Side-chain replacements in a minibinder directed at a metal-binding protein from Burkholderiales

The target was a metal-binding protein from Burkholderiales, or possibly one domain of it, with the sequence: MNKLNELAPPSSTPLVDSIKKLRTLLSCFLLASVAYTASAQGNPVAEVWKDPSCGCCEDWVHHMEEAGFKVKIHNDGNEEARKKLLVPVKYGSCHTAKIGNYVVEGHVPAADIKRMLKEKPTARGLTAPGMPIGSPGMDGPAFAGQKAAYDVLLIKNDGSTAVYQSYR

The starting design was a 77-residue minibinder with the sequence: QKKLSKEEREEKMEEALEEMVDYLKNEKGWSDEEVQKKVNIYDRIKGPISKIFDEKLYENPEDFSYFEYLKTTLGVN

Modelled complex:
């Protein structure tokens, strides 16, 4: 009976346990470092002009806040801001934003805005013209899951546009 | 071209809505229930749409179609 118990291999030694703890701590530190580096990049403040009673504009502001933007709201309409930020009327919408050095007109998804801020194109900004059903802020319960196809357009410095992202 | 009054604009929008309803029922063959879903969405957004209509009409009154704009906005082409 005693010899069989003595043949059981030891599961670990103090040195092996220390090495395992060190590897575990290094793995946790590396994961924490990745998380910190991802959260270290802040977004510019999104400065938004809208009418005081625009519900879909407020819902888009909420979408931007959920995406990590701080928002400053001007409840005095967006016509003057659109003109000053050089958005052609053809490409206008119910609200206008200034985000960093870019204009963002209408219900542009935050993901496209973040990609623009990373890529830093030479352009005025982005527009989702009109109010496409299913775009951010046009997708609450009242829309019953309905969606329109739409494009997000890059507004070039000469006022012409190119497709930046399509939604189908 | 002068800007439309609020009343004139509301009339143009109601005409466009009626044209869209007729199109969906009589050209696309939609049921009353399907059409009513689009009407409910229009009622939700007609305030902001009215503003966009004013701006577009003011810039290009001869080339603007309320009906075509509404069809595109609601995704019912």

The site on the target was built largely from loops. M131, I133, M138, A142 and F143 formed a nonpolar patch bordered by Q146, while C56, G130, the stretch from V89 to C94 and the charged residues D51, E79 and R82 made up much of the remainder. The binder laid its second helix across this surface, with I41, I45, P48 and I52 against the mostly nonpolar part and K38, K51, E55 and K56 making polar contacts.

All structures and binding effects described here were computed, and none was measured in an experiment. Each variant was compared with the parent sequence, meaning the best design at that point, and all replacements were made in the binder.

The variant R44E/K51E/E55H scored below the parent sequence. In the parent, R44 lay against target A142, while K51 and E55 formed salt bridges with target D51 and R82. The variant could not be placed reliably on the target, so its contacts were unknown. Facing an aspartate with a glutamate and removing the acidic partner of R82 were both plausible costs, but the replacements could not be judged separately.

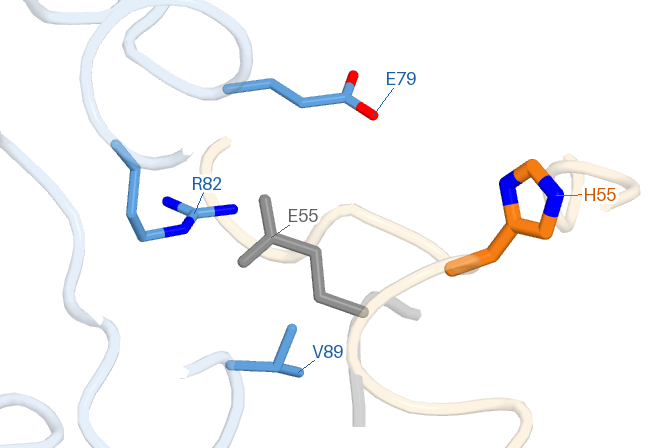
The E55H replacement is shown near target E79, R82 and V89, with the old side chain in gray, the new one in orange and target residues in blue. Only one of the repeated predictions is pictured each time, with dashes for its possible hydrogen bonds; some don't hold up in repeat predictions, and the text doesn't count them.

I41L/I45Y/E55A was predicted to be harmful and likewise gave no trustworthy pose. Both isoleucines had rested on the nonpolar patch, I41 against target I133, F143 and Q146, and I45 against M131, M138 and F143. Tyrosine may have been too large or polar for this surface, and alanine could not pair with R82, although the cause remained unresolved.

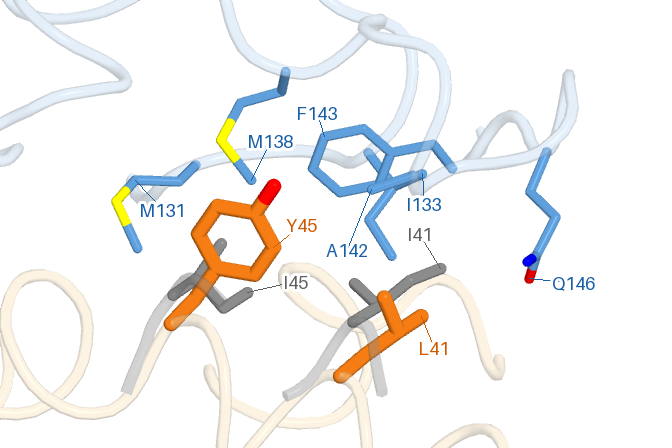
I45Y and I41L are shown with target M131, I133, M138, A142, F143 and Q146.

K37S/K51S/K56L also scored below the parent sequence. K37 had only grazed target Q146, whereas K51 had paired with D51 and K56 had donated a hydrogen bond to the backbone of K90. The model found no dependable arrangement for the variant. Serine lacks the charge for the salt bridge and leucine has no side-chain donor, so either loss could have contributed.

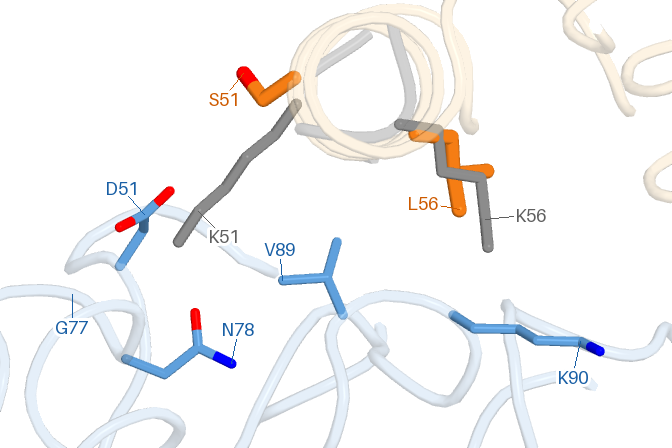
K51S and K56L are overlaid on the earlier design's pose, near target D51, G77, N78, V89 and K90.

On its own, I45T was predicted to be harmful, leaving the binding mode uncertain. Threonine keeps the branching of isoleucine but is shorter and carries a hydroxyl group. The result suggested that target M131, M138 and F143, which I45 had touched, were better covered by a fully nonpolar side chain.

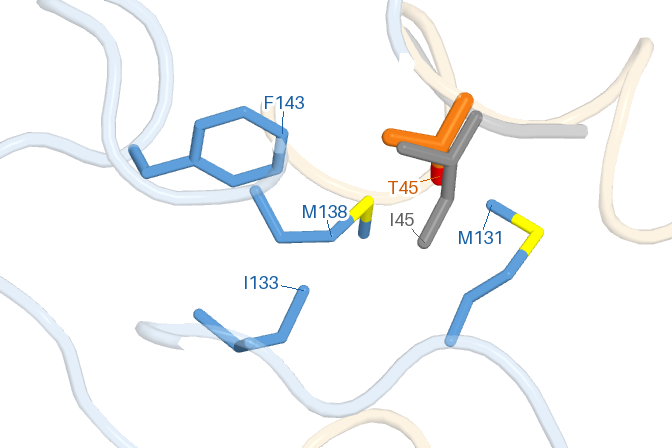
I45T is overlaid on the earlier design's pose, beside target M131, I133, M138 and F143.

With I52F, the design scored below the parent sequence and had no reliable pose. I52 had sat against target S93, G130 and M131. A surface made partly of glycine and serine brings the target backbone close, and it may have left too little room for a rigid aromatic ring.

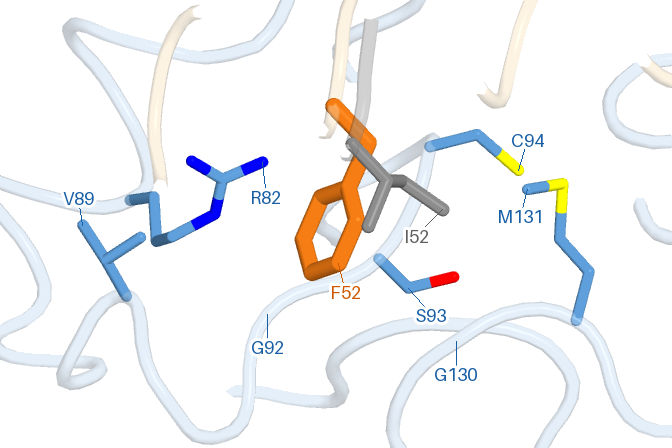
I52F is shown among target R82, V89, G92, S93, C94, G130 and M131.

I52L was predicted to be helpful and was carried forward. Leucine kept the contacts with target S93 and G130 and, in this model, touched G92 in place of M131. Elsewhere, binder R44 gained a contact with G55 and a salt bridge with D59, and P48 reached C54. Since leucine and isoleucine are the same size, the gain probably came from shape, with branching farther from the backbone letting the helix settle more comfortably.

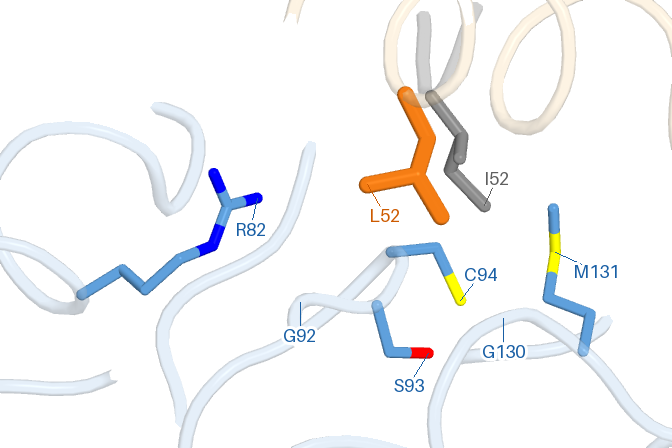
I52L is shown with target R82, G92, S93, C94, G130 and M131.

E59H scored above the parent sequence and was also retained. Histidine lay against target V89, as the glutamate had, and binder E55 came into contact with target E79. A largely neutral ring may have been a better neighbor for valine than a carboxylate, though the contacts changed too little to establish this.

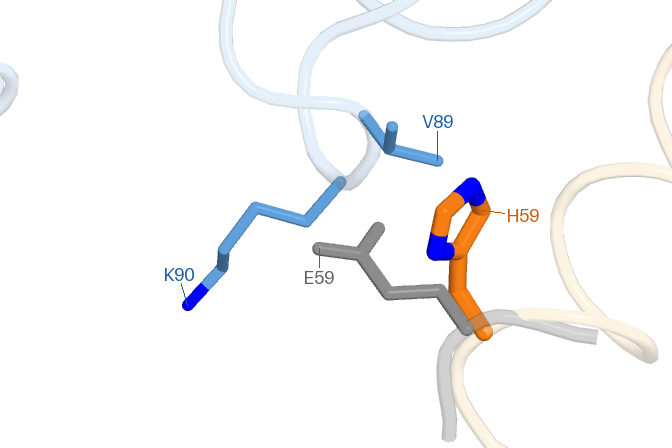
E59H is shown beside target V89 and K90.

A large drop followed P48D, which scored far below the parent sequence. Proline had been nestled against target C54 and M131, and the aspartate variant could not be positioned with any certainty. The likely difficulty was burying a charge against sulfur-containing side chains that offered nothing to compensate for lost hydration.

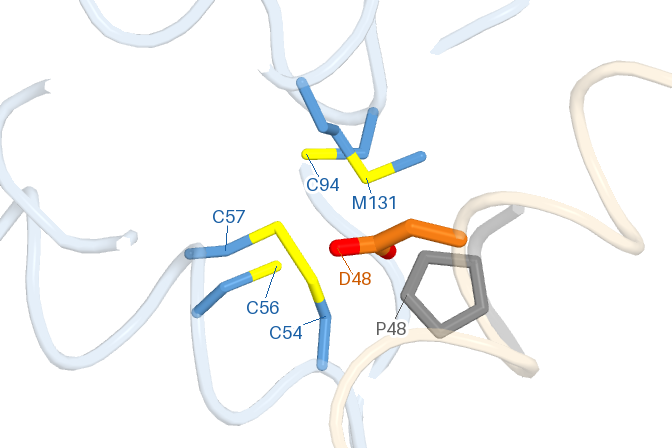
P48D is overlaid on the earlier design's pose, near target C54, C56, C57, C94 and M131.

K51F was predicted to be strongly harmful. The lysine had both touched target D51 and formed a salt bridge with it, whereas phenylalanine merely brushed E79. Because this replacement was made alone, it gave direct evidence for the value of K51, most likely through its charge pairing, and agreed with the earlier variants carrying glutamate or serine there.

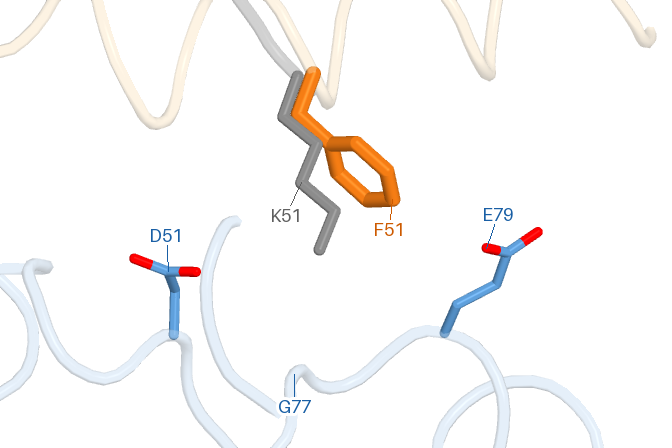
K51F is shown with target D51, G77 and E79.

The variant H59R scored far below the parent sequence. Arginine preserved the contact with target V89 and added a salt bridge to E79, but it also came near the positively charged K83. Binder L52 lost its contact with G130, while Y69 gained one and T73 formed a backbone hydrogen bond with I133. Repulsion or a shift of the helix may have outweighed these additions. Histidine had now outscored both an acidic and a strongly basic residue at this position.

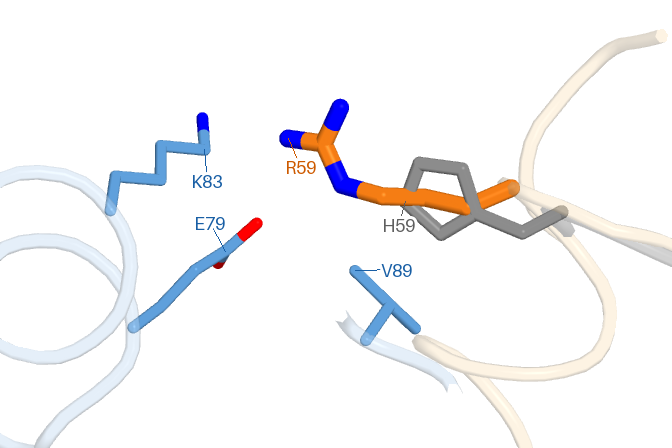
H59R is shown with target E79, K83 and V89.

I41L/P48E/K51V was predicted to be very harmful, and no credible complex emerged. It reshaped the side chain facing target I133, F143 and Q146, introduced an acid beside C54 and M131, and removed the partner of D51. The latter two changes resembled single replacements that had already scored poorly, so little could be concluded about leucine at position 41.

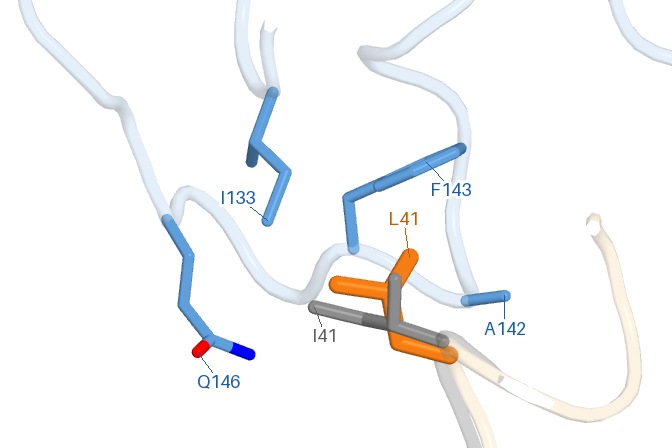
I41L is overlaid on the earlier design's pose, next to target I133, A142, F143 and Q146.

I49L scored above the parent sequence and was incorporated into it. Both the old and the new side chain touched target M131, so the contacts did not explain the gain. Leucine favors helices more than isoleucine does and may also have fitted the methionine more closely.

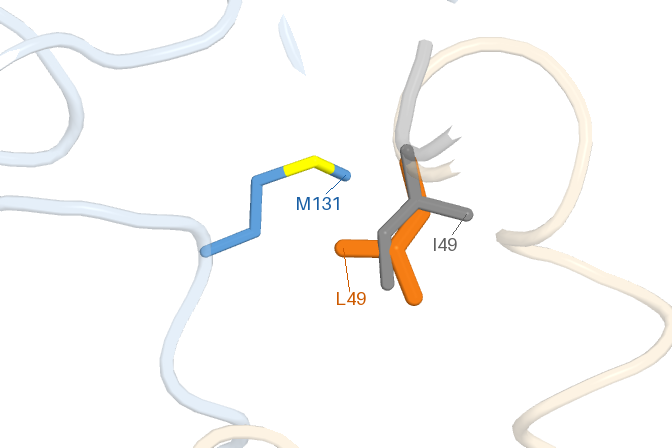
I49L is shown beside target M131.

The combination K3M/I41M/R44F was predicted to be markedly harmful. Binder K3, in a loop, had formed a salt bridge with target E79 in the parent, and methionine made no lasting contact. M41 kept F143 and Q146 but lost I133, and L52 again left G130. F44 spread over G55, C56, A142 and F143, where arginine had touched only A142. This broader coverage did not rescue the variant, though no one replacement could be blamed.

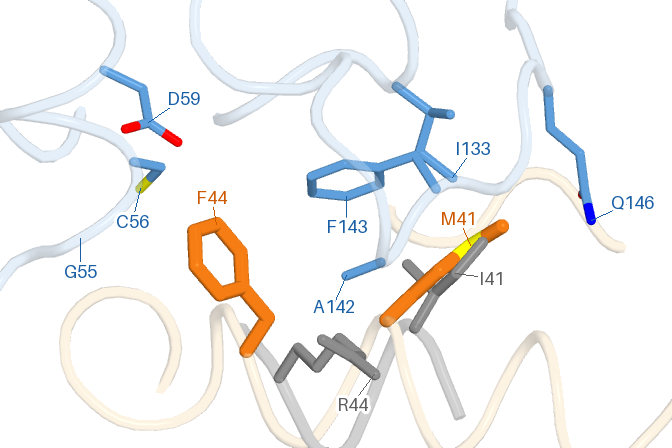
R44F and I41M are shown with target G55, C56, D59, I133, A142, F143 and Q146.

K56R/L57D/Y69E was predicted to be helpful and became the parent sequence. K56 had hydrogen-bonded to the backbone of target V89, K90 and G92, while arginine kept the bond to K90 and lay against V89. Positions 57 and 69 made no persistent target contact before or after. The gain could have come from the fit of arginine along the loop or from the effect of the new acids on the binder's fold and charge, and these possibilities were not separated.

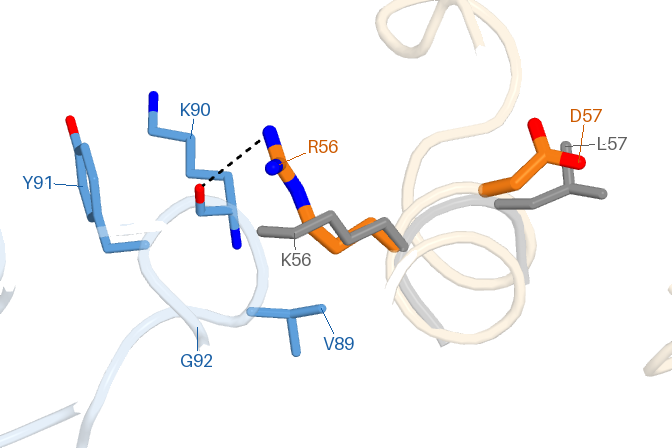
K56R and L57D are shown near target V89, K90, Y91 and G92.

R44Y/L52H/N60Y scored far below the parent sequence. Y44 added target F143 to the existing A142 contact, and Y60 rested on K90, which asparagine had scarcely reached. However, H52 retained only G130, giving up the S93 and M131 contacts that leucine made in the parent, and binder R56 lost V89. A poorly fitting ring at position 52 would agree with I52F, but the tyrosines may have shared responsibility.

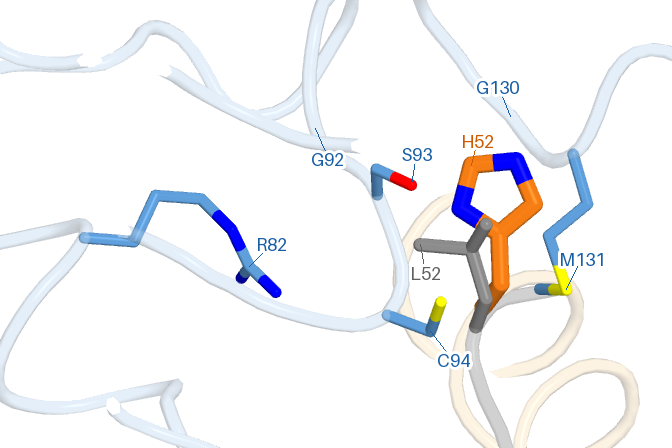
L52H is shown among target R82, G92, S93, C94, G130 and M131.

The best design carried I49L/I52L/K56R/L57D/E59H/Y69E. It scored far above the starting design, had a confidently predicted interface, and had the sequence: QKKLSKEEREEKMEEALEEMVDYLKNEKGWSDEEVQKKVNIYDRIKGPLSKLFDERDYHNPEDFSYFEELKTTLGVN

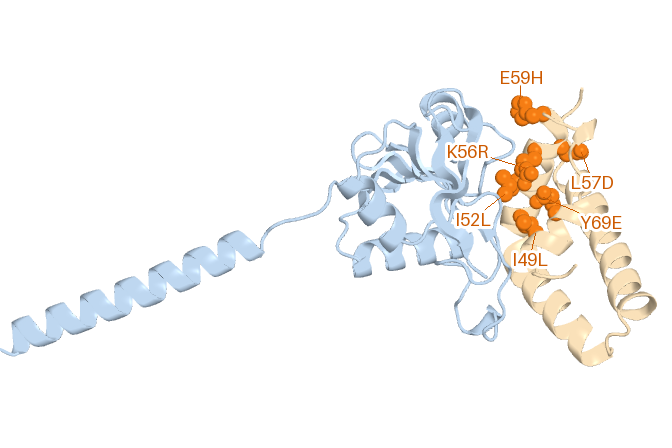
The final complex is shown with the target in pale blue, the binder in pale orange and the side chains that differ from the start as orange spheres.

Taken together, the predictions favored a helix presenting aliphatic side chains to the nonpolar part of this target. These were isoleucines at binder positions 41 and 45 over target I133, M138 and F143, proline at 48 against C54 and M131, and leucines at 49 and 52 around M131, G130 and S93. At the margins they favored lysine at 51 for target D51, a long hydrogen-bond donor at 56 for the K90 backbone, and histidine at 59 beside V89. The best design also kept K3 paired with target E79, E55 with R82 and K38 with Q146, although none of these was tested alone. The predictions disfavored an acid at 48, threonine at 45, a ring at 52, loss of the charge at 51 and arginine at 59. Variants with an aromatic residue at 44 also fared poorly, always alongside other replacements, and additional contacts were no assurance of better predicted binding.